Reading mutations in a minibinder against a bacterial antitoxin

A phenylalanine sits on a target loop, between a helix carrying a second phenylalanine and a stretch dotted with aspartates. It belongs to a ribbon-helix-helix domain protein from Paenibacillaceae, the antitoxin component of a toxin-antitoxin system. All structures and binding effects here are computed rather than measured, and may be mistaken.

Target sequence: MSEKRVRKPVATAAQPDLNKRTKKEWIESASPVFNVERFEMAGALFDCQDGDELSQKEVKQKLDAYLHPDKKKEEEQTNVDSTS

Starting minibinder, 76 residues: KAYLIRELARMEREVEYYAREMPSAMPFLNLIRRGHANPGGVPSERGLSLAEIVRFLREVVDLLREEYAAKRAAAQ

Predicted structure:
Amino acid sequence: MSEKRVRKPVATAAQPDLNKRTKKEWIESASPVFNVERFEMAGALFDCQDGDELSQKEVKQKLDAYLHPDKKKEEEQTNVDSTS
Amino acid sequence: KAYLIRELARMEREVEYYAREMPSAMPFLNLIRRGHANPGGVPSERGLSLAEIVRFLREVVDLLREEYAAKRAAAQ
Repeated sequence: MSEKRVRKPVATAAQPDLNKRTKKEWIESASPVFNVERFEMAGALFDCQDGDELSQKEVKQKLDAYLHPDKKKEEEQTNVDSTS
Repeated sequence: KAYLIRELARMEREVEYYAREMPSAMPFLNLIRRGHANPGGVPSERGLSLAEIVRFLREVVDLLREEYAAKRAAAQ
């Protein structure tokens, strides 16, 4: 699918990526920005280096994928059988 | 090498311990389990070395350990 540089922000926002922060800064902002715990954010950004800068959108995408890796399979309502 | 694999196993057991009282740790536990059971299956597309993976995981474990201690203190 062709990537169009996120044209939706162009509709209202004038500065699409002004919120770039380092991995450590996002971890510190996990609670006020995303209402998650610091270790949850750290886990979501696991493969980033301390100096890597990410936009809020990129962080949100990583966080969602980390917390809900099988969200597309929400029909899967299987109980975990602890028998084995 | 072997010490890195041992570190992964130790971190997995430590996180399992925390996940008993902190369900929010389950996504991280699953991440470690995928890396431990299949190092090429770690959900990083950056081609991280095992040493880098262990270093990053240890940083997350440190934060998790702090959160666990805080929750225990608040429960008392």

At the start, binder Met22, Ser24, Leu63, Leu64 and Glu67 gather around target Phe39, while binder Leu31, Val42, Ile53, Phe56 and Leu57 meet the target's loop phenylalanine, Phe46. Every mutation is in the binder, and each variant is built on the running best.

Is p.Pro27Val/p.Leu63Trp predicted to be harmful or helpful? Harmful, apparently. Binder Pro27 in helix 2 rests against target Tyr66 and Leu67, and binder Leu63 in helix 4 against target Phe39. The variant cannot be placed reliably on the target, so contacts cannot explain the loss. The starting design stays.

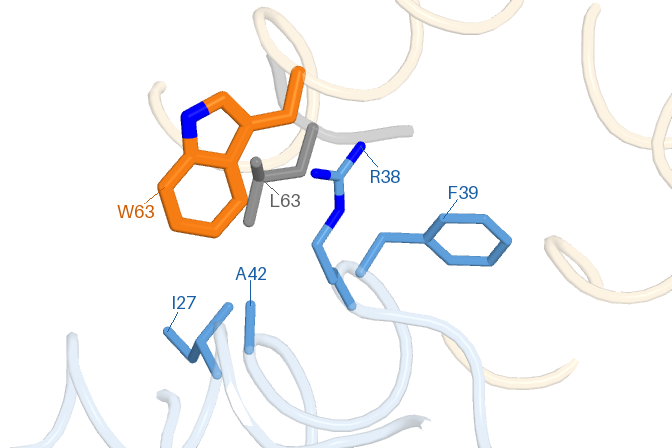
The p.Leu63Trp mutation, old side chain gray and new orange, with target Ile27, Arg38, Phe39 and Ala42 in blue. Here and below, any dashes link polar atoms that lie close in one sampled model; the text follows the consensus of the predictions, so the two can differ.

Does p.Arg46Ile/p.Phe56Asn make this a better binder in the model? Yes, it does. In helix 3, binder Ile46 gives up arginine's salt bridge to target Asp52 but lies against target Phe46 as well as Asp47. In helix 4, Asn56 replaces a ring lying along that target loop with an amide that hydrogen-bonds to the backbone of its Phe46 and Cys48. Satisfying exposed backbone groups may help, though neither mutation is tested alone. Both carry forward.

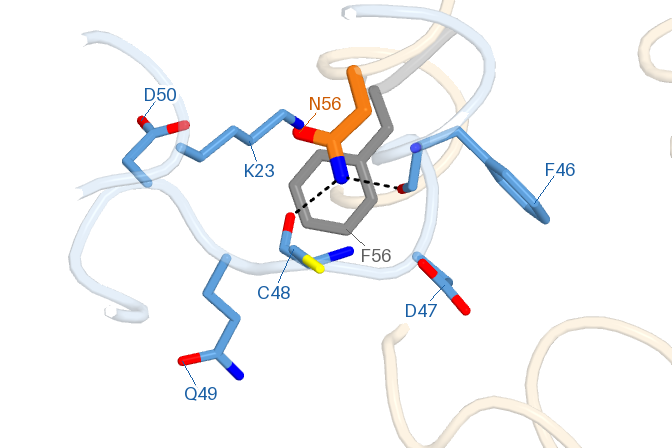
The p.Phe56Asn mutation beside target Phe46, Asp47, Cys48 and Gln49.

Gain, loss or no change from p.Phe28Leu/p.Val60Ala? A predicted gain. Binder Leu28 in helix 2 keeps the backbone hydrogen bond to target Tyr66. In helix 4, Val60 touches target Phe39, Ala42 and Gly43, whereas alanine touches only Ala42. Binder Asn56 gains a hydrogen bond to target Lys23, while binder Leu57 eases away from target Phe46. Smaller side chains may let the helices settle more comfortably, and both are kept.

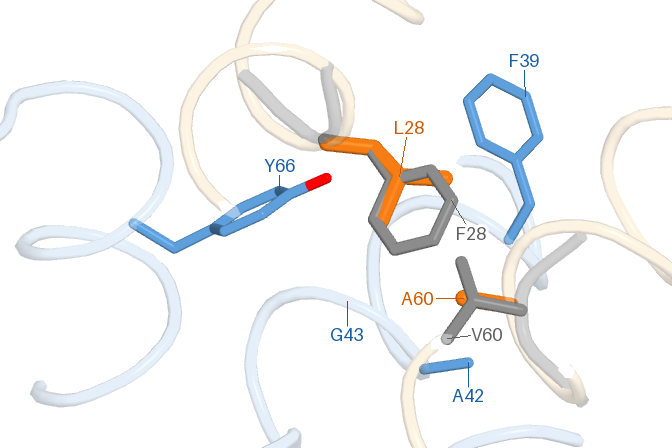
The p.Phe28Leu/p.Val60Ala mutations with target Phe39, Ala42, Gly43 and Tyr66.

Is the p.Ser24Lys/p.Ile46Arg variant predicted to improve on the running best? No, it is roughly equal. In helix 2, Ser24 only grazes target Phe39 and Glu40; lysine leans on both and pairs with target Glu37. Binder Arg46 trades isoleucine's contacts for target Cys48 and approaches the positive target Lys62. Attraction and repulsion may cancel, and neither mutation is kept.

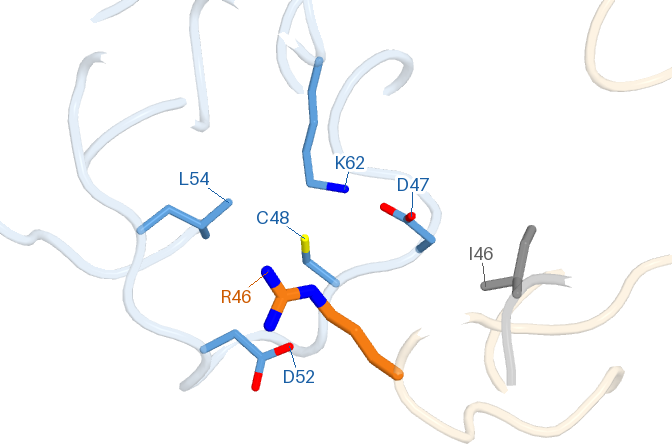
The p.Ile46Arg mutation near target Asp47, Cys48 and Lys62, with the old binder overlaid on the new pose.

Does p.Lys1Ser/p.Lys71Arg hurt predicted binding? No, it helps greatly. Binder position 1 has no lasting target contact either way. Lys71 in helix 4 has by now lost its initial salt bridge to target Glu37, and arginine restores it, perhaps through its longer reach and broad guanidinium group. That is the likelier cause, though it is not isolated here. Both mutations join the running best.

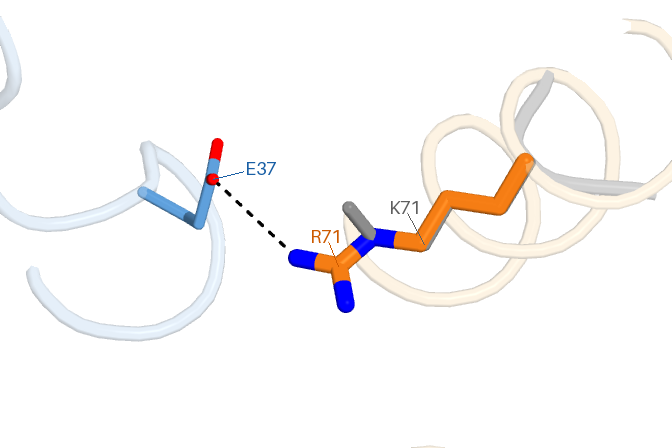
The p.Lys71Arg mutation with target Glu37.

Is p.Ser24Ala/p.Glu66Asp harmful or helpful in the model? Neither, apparently. Binder Ala24 settles against target Phe39, which serine only brushes. In helix 4, the shorter Asp66 loses glutamate's salt bridge to target Arg38. The effects may offset each other or both be small, and the running best stands.

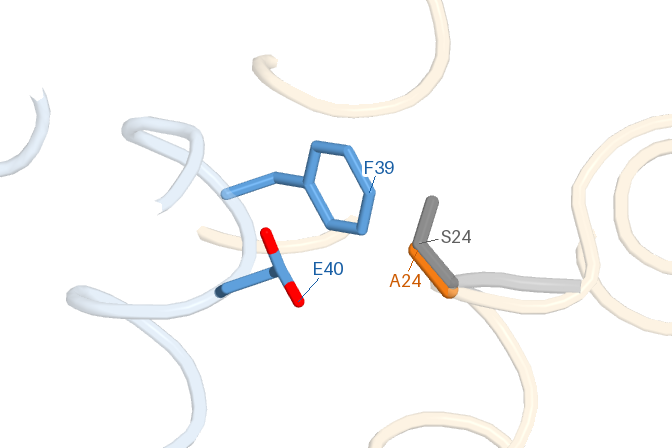
The p.Ser24Ala mutation with target Phe39 and Glu40.

Does p.Leu64Gln/p.Arg71Lys make a better predicted binder? No, a far worse one. Gln64 in helix 4 still meets target Phe39, but offers the ring a polar amide in place of hydrocarbon. Binder Lys71 again fails to hold target Glu37. This fits a preference for arginine, although glutamine may share the blame. Both are dropped.

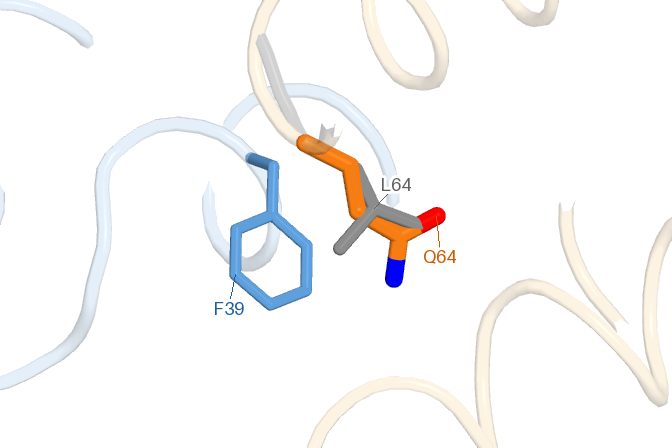
The p.Leu64Gln mutation with target Phe39.

Gain, loss or no change from p.Leu63Phe/p.Leu64Gln? A computed loss. Binder Leu63 lies against target Arg38 and Phe39, and phenylalanine reaches target Ile27 and Ala42 as well. Binder Gln64 again sits by target Phe39. Either the larger ring fits poorly or its extra contact cannot repay the polar substitution. Neither is retained.

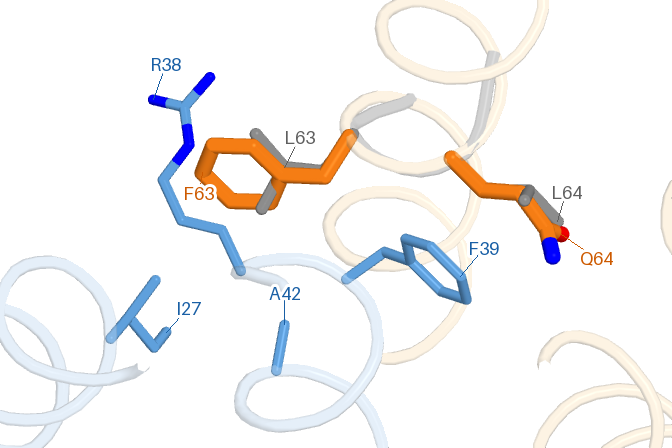
The p.Leu63Phe/p.Leu64Gln mutations with target Ile27, Arg38, Phe39 and Ala42, the old binder overlaid on the new pose.

Is p.Leu57Pro/p.Leu64Arg expected to improve on the running best? No, it is a large step backward, and is discarded. Binder Leu57 skims target Phe46 and binder Leu64 covers target Phe39, but the variant has no dependable bound arrangement. Proline, lacking a backbone amide hydrogen, may disrupt helix 4, while arginine would bring charge to a hydrophobic contact.

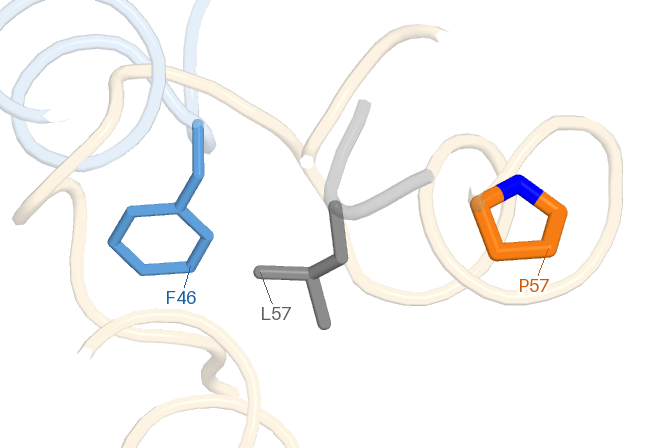
The p.Leu57Pro mutation near target Phe46, with the variant overlaid on the earlier design's pose.

Does p.Ala60Phe/p.Leu64Phe hurt modelled binding? Yes, badly. Binder Phe60 spreads from target Ala42 onto Phe39 and Gly43, and binder Phe64 keeps leucine's contact with target Phe39. Meanwhile, target Tyr66 loses its hydrogen bond with binder Leu28 and its contact with binder Leu31. Bulk on helix 4 may lever helix 2 away. The running best is unchanged.

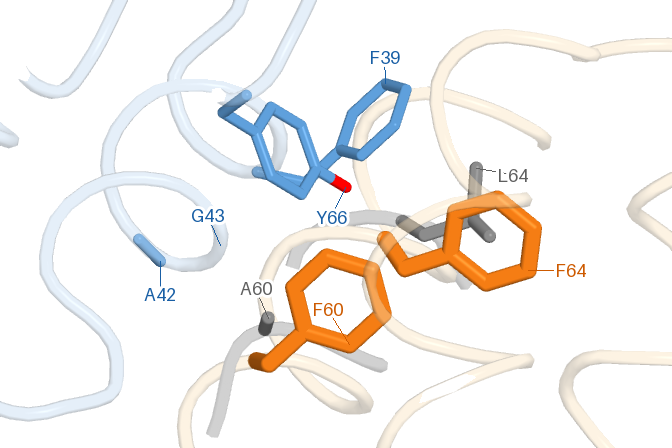
The p.Ala60Phe/p.Leu64Phe mutations with target Phe39, Ala42, Gly43 and Tyr66.

Is p.Leu28Tyr/p.Leu31Ala predicted to be harmful or helpful? Very harmful, apparently. Binder Tyr28 keeps the backbone hydrogen bond and adds contact with target Gly43 and Tyr66. Ala31, also in helix 2, still touches target Phe46 and Tyr66. Crowding by tyrosine or thinner coverage by alanine could be responsible, and neither is carried forward.

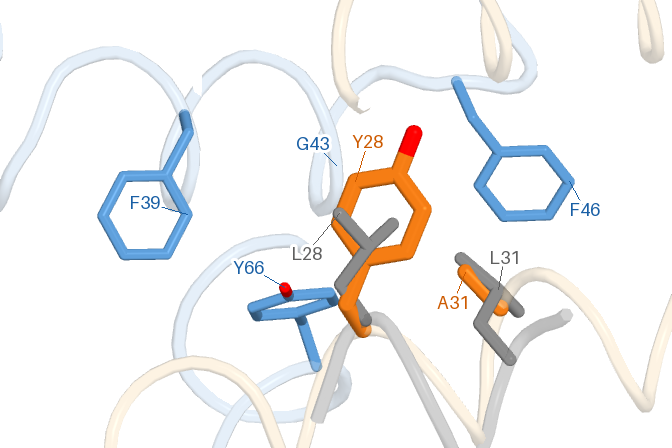
The p.Leu28Tyr/p.Leu31Ala mutations with target Phe39, Gly43, Phe46 and Tyr66.

Does p.Ala60Tyr/p.Glu67Asn make a better binder in the model? No, a much worse one. Asn67 in helix 4 replaces a like-charge encounter with target Glu37 by a hydrogen bond, which looks favorable. However, binder Tyr60 extends past target Ala42 to Gly43 and Phe46. Binder Asn56 loses its packing against target Phe46 and its bond to target Cys48, and binder Leu48 leaves target Asp47. Bulk at position 60 again seems to displace other contacts. The pair is dropped.

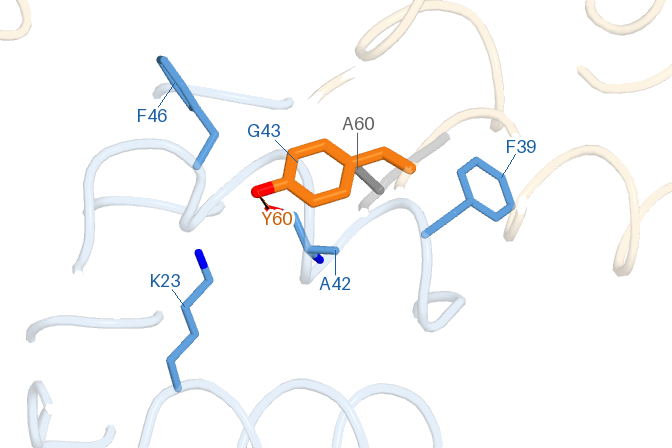
The p.Ala60Tyr mutation with target Ala42, Gly43 and Phe46.

Gain, loss or no change from p.Ala60Met/p.Leu63Arg? A large predicted loss, so neither is kept. No trustworthy placement emerges, leaving only the old contacts to reason from. Methionine may overfill alanine's space against target Ala42, and arginine would put a positive charge where leucine touches target Arg38.

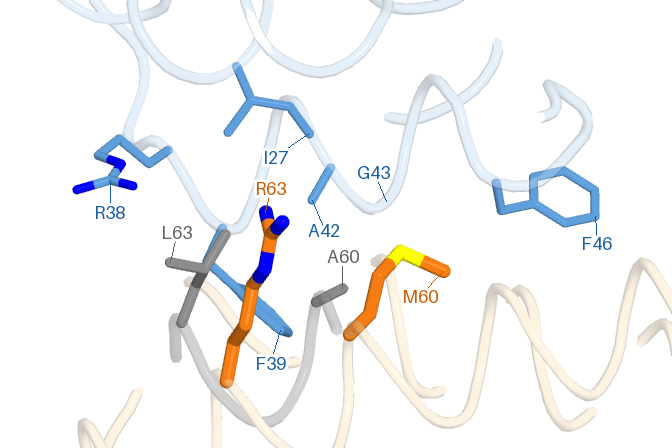
The p.Ala60Met/p.Leu63Arg mutations with target Arg38, Phe39, Ala42 and Gly43.

Is p.Leu48Tyr/p.Leu63His predicted to be an improvement? No, a step backward. In a binder loop, Leu48 touches target Asp47 and Gln49; tyrosine hydrogen-bonds to the backbone of the former but leaves the latter. Binder His63 adds target Ile27 to leucine's contacts, while binder Glu66 loses its salt bridge to target Arg38. A polar ring may suit this spot less than leucine does. Both mutations are set aside.

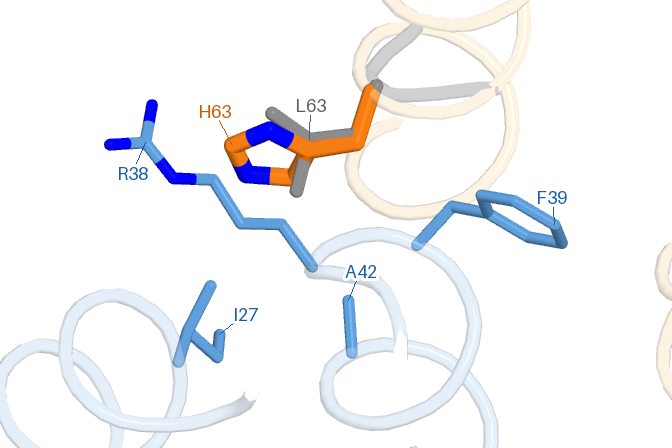
The p.Leu63His mutation with target Ile27, Arg38, Phe39 and Ala42.

Does p.Ala25Met/p.Leu31Met hurt predicted binding? Yes, severely. In helix 2, Met25 presses on target Phe39, which alanine hardly reaches, and binder Met31 retains leucine's contacts with target Phe46 and Tyr66. The contacts do not explain so large a drop. The running best holds.

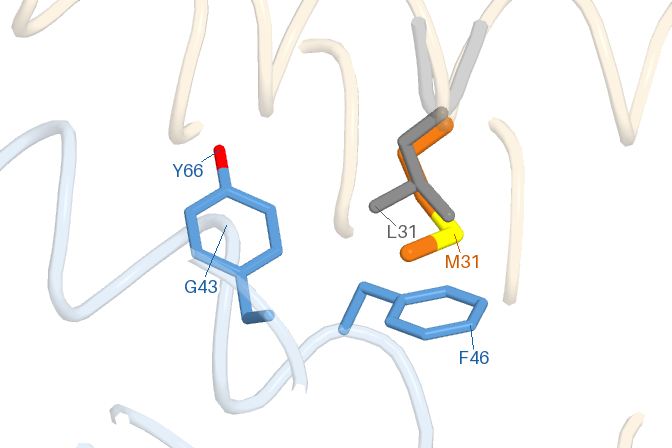
The p.Leu31Met mutation with target Gly43, Phe46 and Tyr66.

Is p.Leu31Ile/p.Glu67Gly computed to be harmful or helpful? Neither, apparently, so it is not adopted. Binder Ile31 still spans target Phe46 and Tyr66. Binder Gly67 removes a negative charge near target Glu37, along with a contact on target Phe39. Binder Arg71 also loses its salt bridge, so either reduced repulsion compensates or that bridge matters less than it seems.

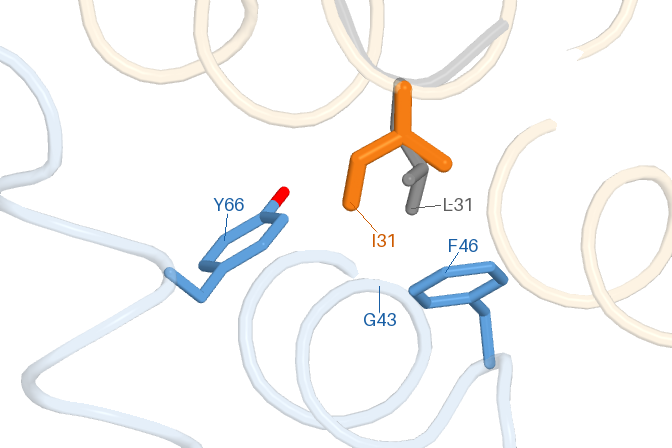
The p.Leu31Ile mutation with target Gly43, Phe46 and Tyr66, the old binder overlaid on the new pose.

Does p.Leu31Phe/p.Ala60Ser make a better predicted binder? No, a worse one. Binder Phe31 keeps target Phe46 but loses target Tyr66. Binder Ser60 stays against target Ala42 and hydrogen-bonds to the backbone of target Phe39. That bond may not repay the lost contact or the cost of stripping water from a hydroxyl. Neither mutation stays.

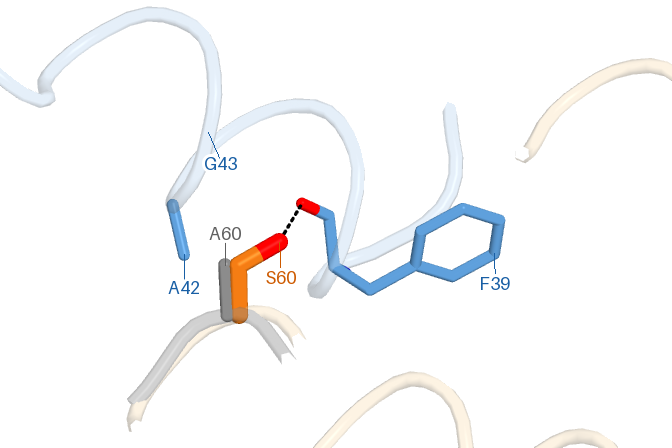
The p.Ala60Ser mutation with target Phe39, Ala42 and Gly43.

Gain, loss or no change from p.Leu31Glu/p.Glu59Asp? Essentially no predicted change. Binder Glu31 touches target Phe46 and Tyr66 as leucine does, perhaps through its methylene groups. Asp59 in helix 4, like the glutamate it replaces, sits near the negative target Asp50. The running best remains.

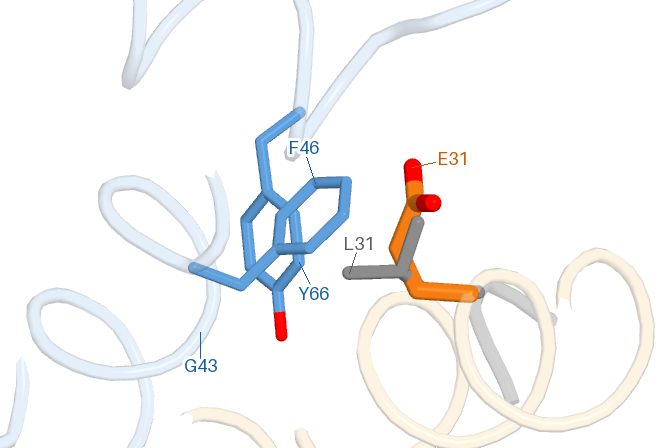
The p.Leu31Glu mutation with target Gly43, Phe46 and Tyr66.

The best design overall carries p.Lys1Ser/p.Phe28Leu/p.Arg46Ile/p.Phe56Asn/p.Val60Ala/p.Lys71Arg. It is predicted to be far better than the start, with a confidently modelled interface.

Final sequence: SAYLIRELARMEREVEYYAREMPSAMPLLNLIRRGHANPGGVPSEIGLSLAEIVRNLREAVDLLREEYAARRAAAQ

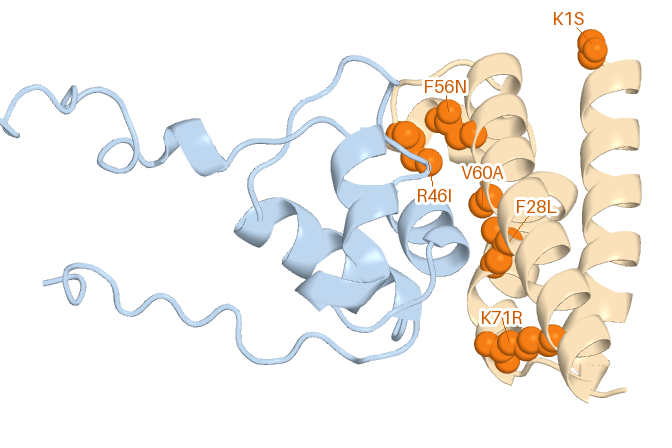
The whole final complex, target pale blue and binder pale orange, with side chains that differ from the start as orange spheres.

Against the target's helix, the predictions favor a small binder Ala60 facing target Ala42, aliphatic binder Leu63 and Leu64 around target Phe39, and binder Arg71 within reach of target Glu37. Along the target's Phe46 loop, they favor hydrophobic binder Ile46 and Leu48, with the amide of binder Asn56 bonding to the backbone. Binder Pro27, Leu28 and Leu31 hold target Tyr66, and position 31 also appears to tolerate isoleucine or glutamate.

Because the mutations come in pairs, these single-position preferences are inferences. The predictions most consistently disfavor bulk at binder position 60 and replacement of the leucines at 63 and 64, and they suggest caution with proline inside helix 4. They also favor preserving the existing fit over adding contacts, since a larger side chain can touch more of the target while the design as a whole fares worse.